The target is an HPt domain-containing protein from Opitutae: MSSLDIEHVETVVESQVKELLDQPGGEATLYHRLHGIFISEGPDLIGELRRLLPEGERSEIHDMFHNIKGSSAAMGAKRINELAAYAVQVCREDGDLEQLTELPDRIEAEYSQYDSETQRFL

The starting design is a 93-residue minibinder: MKELIKDLEELAEHLKKKPSKRAKQAAELLEDIIEDAKKRGIKESHLMQAAALLIQFGNGSGGKEEIKKKLEYIKSFVSDKTKKRIDEIEKDL

A model of the two together, with the target as the first chain:
């Protein structure tokens, strides 16, 4: 059984998004800004992961996935969060980094899915 | 960045007005993090992450260990001054 099976995991934790929407200054204003930052950062993070995974240091790879884990947790992007958490664990437990080679593509796809499913909150 | 800081300053004022102890603690910590962003150049994505986590903290979500994990994560990208405020909050949990 693959530890990366996220088919059962929701893409968006709606309760977390609604907490962000309930803030002052207009119901979508803060979330809209945070959403923009989150989505616009995705391509840069994925590009850097693709550069680092073949030859980079374990600590740098760890830090990149840790950042993705933190931002996805903040935005209620559950599938991204679980993929990144797996990667962080592999890095911390001296696991084989080859286990991470498909994650940039998988996380990139999940950024697109999150963006699609959250449009109605903008 | 300037637009996010403006939004977060408004969020901090909103949290200060709430009656709960956690909301007031969240507001104070958020103000320190905004100051860090203005002085030291916190990445916009880290400021985003801090804001979202502090909203959750201020709402009183989760148990003591979950709260501590959220606060410890924030410590990874803030100033030493702000880390000390986090330490004070954690002792008060």
């Amino acid at each position: 059984m693959s530890s990366l099976d996220i088919e059962h995991v929701e893409t968006v934790v709606e309760s977390q998004v609604k907490e962000l929407l309930d803030q002052p200054g207009g119901e979508a204003t803060l979330y809209h800004r945070l959403h923009g930052i989150f989505i616009s950062e995705g391509p840069d993070l994925i590009g850097e992961l693709r550069r680092l995974l073949p030859e980079g240091e374990r600590s740098e790879i760890h830090d990149m996935f840790h950042n993705i884990k933190g931002s996805s947790a903040a935005m209620g992007a559950k599938r991204i969060n679980e993929l990144a958490a797996y990667a962080v664990q592999v890095c911390r437990e001296d696991g084989d980094l080859e286990q991470l080679t498909e994650l940039p593509d998988r996380i990139e796809a999940e950024y697109s899915q999150y963006d699609s499913e959250t449009q109605r909150f903008l | 960045m300037k637009e996010l800081i403006k939004d977060l300053e408004e969020l901090a004022e909103h949290l200060k007005k709430k009656p709960s102890k956690r909301a007031k603690q969240a507001a104070e910590l958020l103000e320190d993090i905004i100051e860090d962003a203005k002085k030291r150049g916190i990445k916009e994505s880290h400021l985003m992450q801090a804001a979202a986590l502090l909203i959750q903290f201020g709402n009183g979500s989760g148990g003591k260990e979950e709260i501590k994990k959220k606060l410890e994560y924030i410590k990874s990208f803030v100033s030493d001054k702000t880390k000390k405020r986090i330490d004070e909050i954690e002792k008060d949990l």

The site is mostly helical. Binder helix 3 lies across a largely nonpolar patch formed by target L34, I37, F38, S71 and M75, with target E41 and N67 offering polar contacts nearby. Binder helix 1 meets target Q23, P24 and R33. All structures and outcomes here are computed predictions, untested by experiment. Each candidate is made from the working design, the best sequence so far, and compared with it.

The Q56->R substitution is predicted to boost affinity greatly. In helix 3, the glutamine only grazes target Q16, E19, A73 and A74, whereas the arginine rests against E19. A long, positively charged side chain plausibly suits this acidic neighbor. R56 enters the working design.

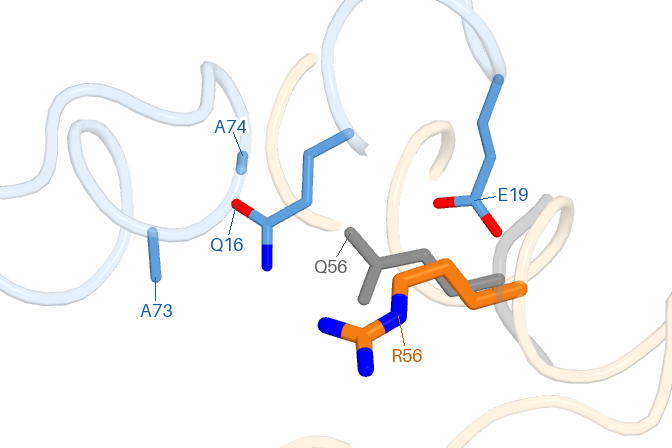
Q56->R, with the old side chain in gray, the new one in orange, and target Q16, E19, A73 and A74 in blue. In every panel, a dashed line is a polar contact in that particular model; some don't hold up in repeat predictions, and the text doesn't count them.

M48->L + S61->T likely favors complex formation. In helix 3, leucine covers the same nonpolar patch as methionine, perhaps with less flexibility to lose on binding. Loop residue 61 stays at the fringe of target E19, while binder S45 and Q49 gain hydrogen bonds to target N67 and S71, respectively. Neither substitution can be credited alone, and both are kept.

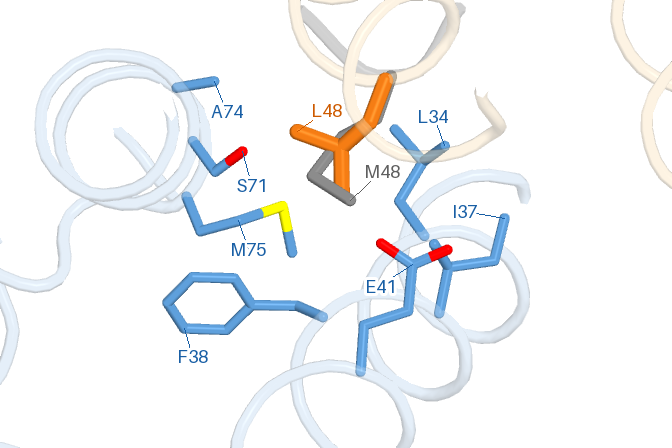
M48->L beside target L34, I37, F38, S71 and M75.

Per the model, L4->Q probably impairs recognition of the target severely. The helix 1 leucine lies against target R33 and I37. Glutamine retains only I37, and binder E3 loses its salt bridge to R33. A polar amide seems a poor replacement for a hydrocarbon here, so L4 stays.

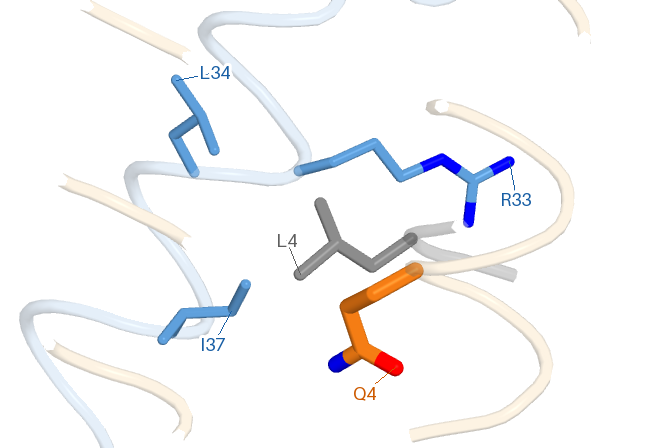
L4->Q with target R33, L34 and I37.

Given E10->M + L48->Y, the candidate is expected to roughly equal the working design in binding. M10, in helix 1, reaches target G26. Y48 keeps the leucine's contacts, adds target A74 and hydrogen-bonds to target E41, but binder Q49 loses its bond to S71. Added contacts need not add up to an advantage, and the pair is set aside.

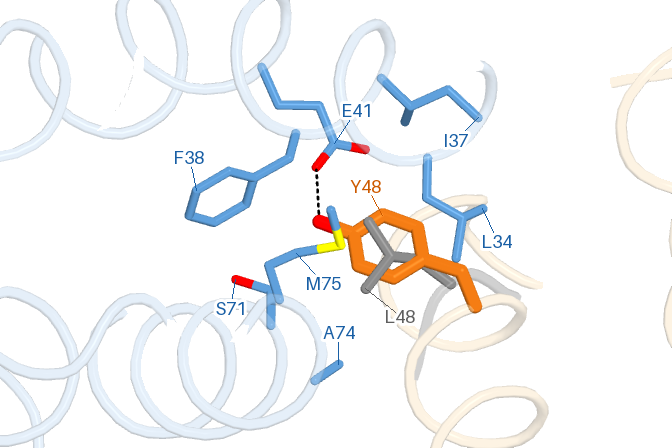
L48->Y among target L34, I37, F38, E41, A74 and M75.

Next to the working design, the D7->E candidate is predicted to bind worse. Either acid forms a salt bridge from helix 1 to target R33, and the longer glutamate also leans against that arginine. The contacts do not explain the decline. D7 is retained.

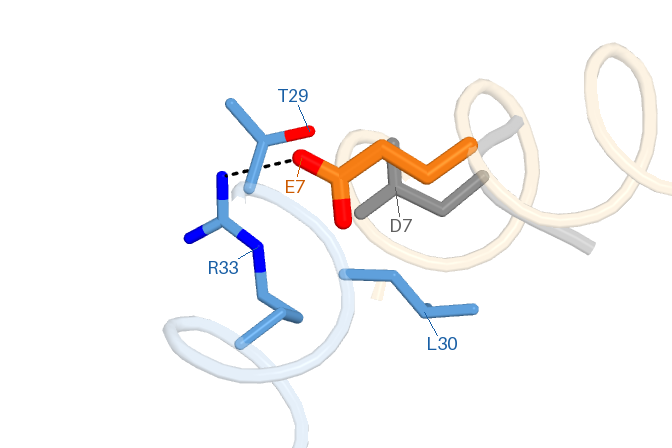
D7->E near target T29, L30 and R33.

Q49->N + Y73->F is a large predicted loss for binding. From helix 3, Q49 hydrogen-bonds to target N67 and S71 and fits against G70 and S71. Asparagine, a methylene shorter, merely touches S71, and binder S45 also loses its bond to N67. In helix 4, either aromatic ring contacts target H66. Lost reach at position 49 is a reasonable but unisolated explanation, and neither change is kept.

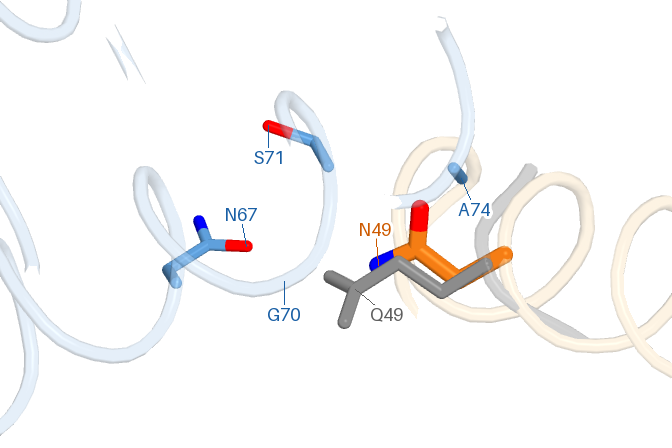
Q49->N facing target N67, G70, S71 and A74.

The E3->A + L48->W pair sharply compromises computed affinity. Alanine removes a helix 1 salt bridge to target R33. Tryptophan touches the same patch as leucine, yet binder L4 separates from target R33 and I37, and binder E44 from I37. The bulky ring may crowd its neighbors away, the missing charge may loosen helix 1, or both. The candidate is dropped.

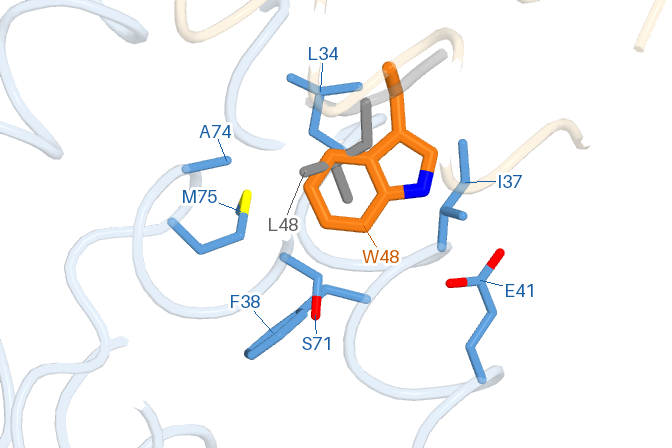
L48->W among target L34, I37, F38, S71 and M75.

E44->V likely disfavors complex formation. Both side chains contact target I37 from helix 3, and valine would ordinarily suit such a nonpolar partner. Binder D7 and I55 even gain packing, so the contacts offer no clear cause. The working design keeps E44.

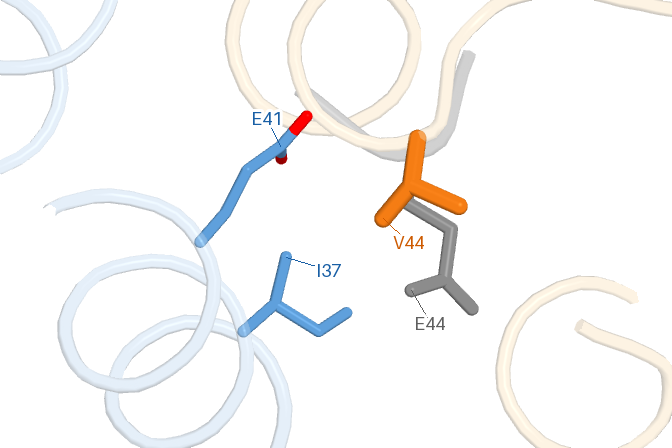
E44->V beside target I37 and E41.

According to the model, H14->Y + S45->N probably leaves recognition about intact. Tyrosine in helix 1 sits against target P24 as histidine does, and asparagine in helix 3 preserves the serine's hydrogen bond to target N67. Each appears to fill its predecessor's role, although binder Q49 loses its bond to target S71. Neither is adopted.

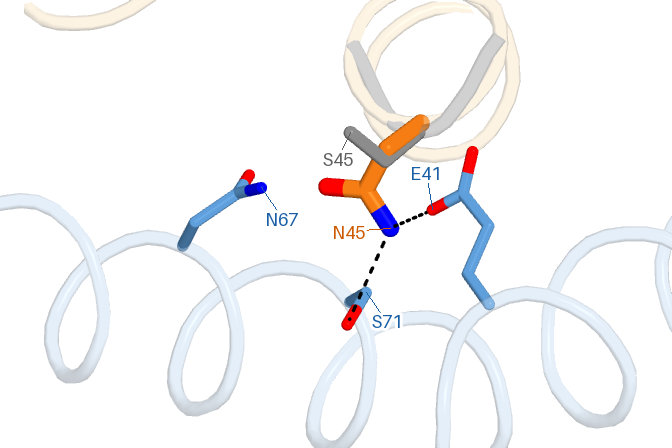
S45->N with target E41, N67 and S71.

With D7->E + A52->R, the candidate is expected to fall far short of the working design. In helix 3, the small A52 fits against target A74. Arginine adds contacts with target Q16 and L20, hydrogen bonds to the Q16 and A74 backbones, and a salt bridge to E19. However, binder R56 loses its own bond to Q16, L48 leaves target I37, and E7 lacks the aspartate's salt bridge to target R33. The binder's arginines may compete for partners, though D7->E is already unfavorable alone. Both changes are discarded.

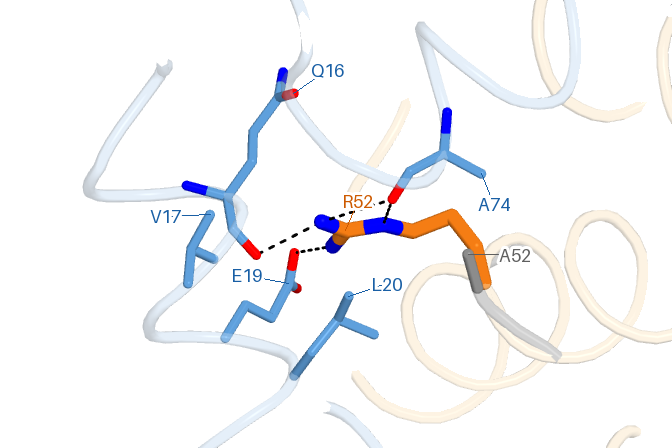
A52->R near target Q16, E19, L20 and A74.

Compared with the working design, the L11->Q candidate is modelled as binding worse. This helix 1 position trades contact with target Q23 for contact with target L30. Placing an amide against a hydrocarbon may cost favorable interactions with water. L11 remains.

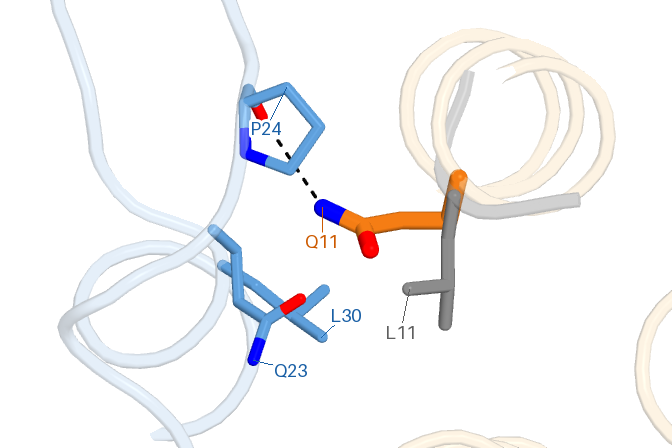
L11->Q with target Q23, P24 and L30.

S45->N + R56->Q is a heavy loss for predicted binding. In the working design, R56 forms a salt bridge with target E19 and hydrogen-bonds to the backbones of target Q16 and A74. Glutamine only brushes E19. Binder position 45, meanwhile, exchanges its bond to target N67 for a backbone hydrogen bond with target E41. The earlier candidates point to the missing arginine as the likelier cause, and the pair is rejected.

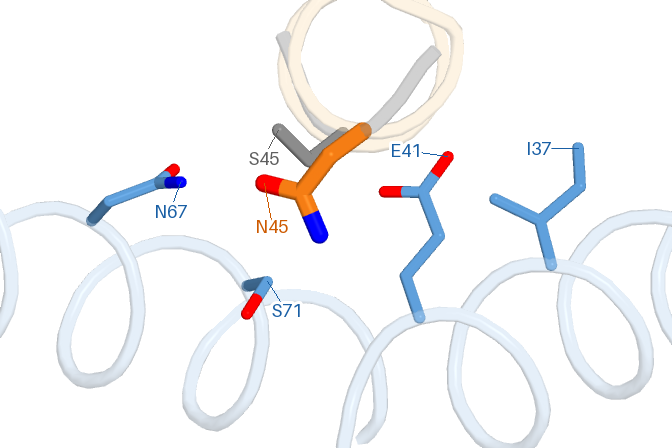
S45->N beside target I37, E41, N67 and S71.

On its own, the R56->Q substitution is predicted to compromise affinity severely. The arginine's salt bridge and hydrogen bonds disappear, and the binder shifts on the target. Its E3 loses the salt bridge to target R33, and its L4 leaves R33 and I37. This reversal isolates position 56 and suggests that the arginine helps hold the whole binder in place. R56 stays.

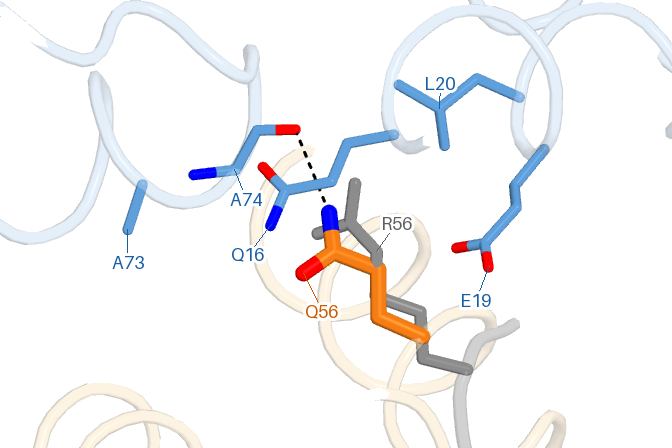
R56->Q near target Q16, E19, L20, A73 and A74.

Q49->E is likely to disfavor complex formation. Glutamate has nearly the shape of glutamine and still fits against target G70 and S71, but the hydrogen bonds to N67 and S71 vanish. A carboxylate cannot donate hydrogen bonds and is costly to bury, which may explain the preference for the amide. Q49 is retained.

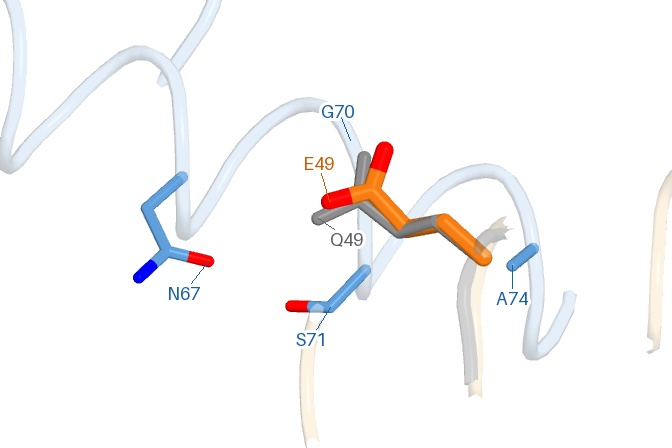
Q49->E facing target N67, G70, S71 and A74.

Per the model, S45->L probably enhances recognition of the target. Serine offers a hydrogen bond to target N67, whereas leucine nestles among target I37, E41, L45 and N67. The broader packing appears to outweigh the loss of both that bond and the one from binder Q49 to target S71. The leucine joins the working design.

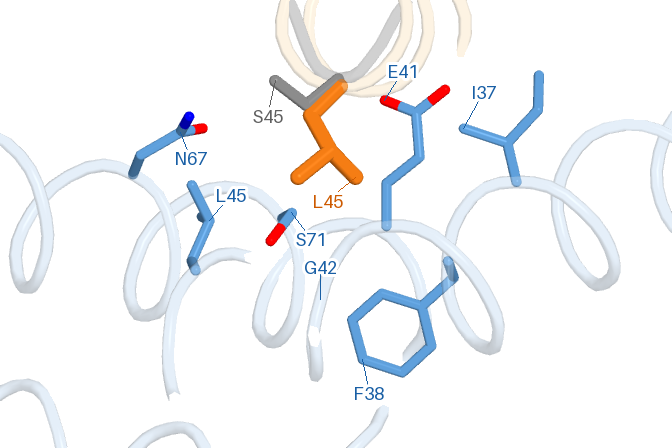
S45->L among target I37, E41, L45 and N67.

Given L45->V + T61->I, the candidate is expected to bind far less well than the working design. The shorter valine no longer reaches target L45 and only skims I37, E41, N67 and S71. In the binder's loop, I61 gains contact with target E19. Lost packing at binder position 45 is a plausible cause, though a nonpolar group beside E19 could also contribute. Neither change is kept.

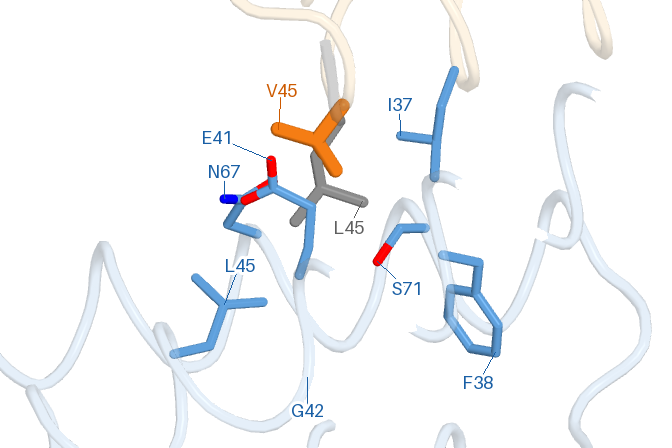
L45->V among target I37, E41, L45, N67 and S71.

The best design overall carries S45->L + M48->L + Q56->R + S61->T. Its interface is modelled with confidence, and it is predicted to bind far better than the starting design.

Its sequence is: MKELIKDLEELAEHLKKKPSKRAKQAAELLEDIIEDAKKRGIKELHLLQAAALLIRFGNGTGGKEEIKKKLEYIKSFVSDKTKKRIDEIEKDL

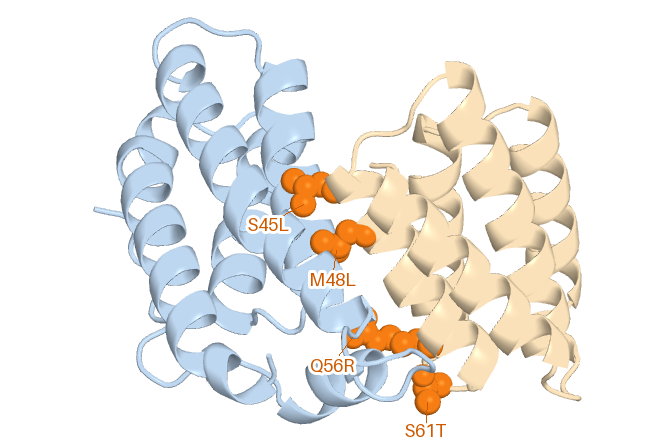
The final complex, with the target in pale blue, the binder in pale orange, and side chains that differ from the start as orange spheres.

The predictions favor a binder anchored by helix 3. The clearest preferences are arginine at position 56, to engage target E19 and the nearby backbone, and leucine at 45, to reach target I37, E41, L45 and N67. Position 48 covers the nonpolar patch with leucine, and tyrosine appears tolerated there in a paired change. Position 49 favors glutamine, a neutral amide long enough to hydrogen-bond to target N67. Helix 1 supports the interface with leucines at 4 and 11 and an aspartate at 7 that pairs with target R33.

The predictions argue against glutamine at binder positions 4, 11 or 56, glutamate at 7 or 49, and valine at 44. Paired changes also cast doubt on tryptophan at 48, arginine at 52, valine at 45 and asparagine at 49. Overall, they favor side chains that reach their partners on this target without displacing the neighboring anchors.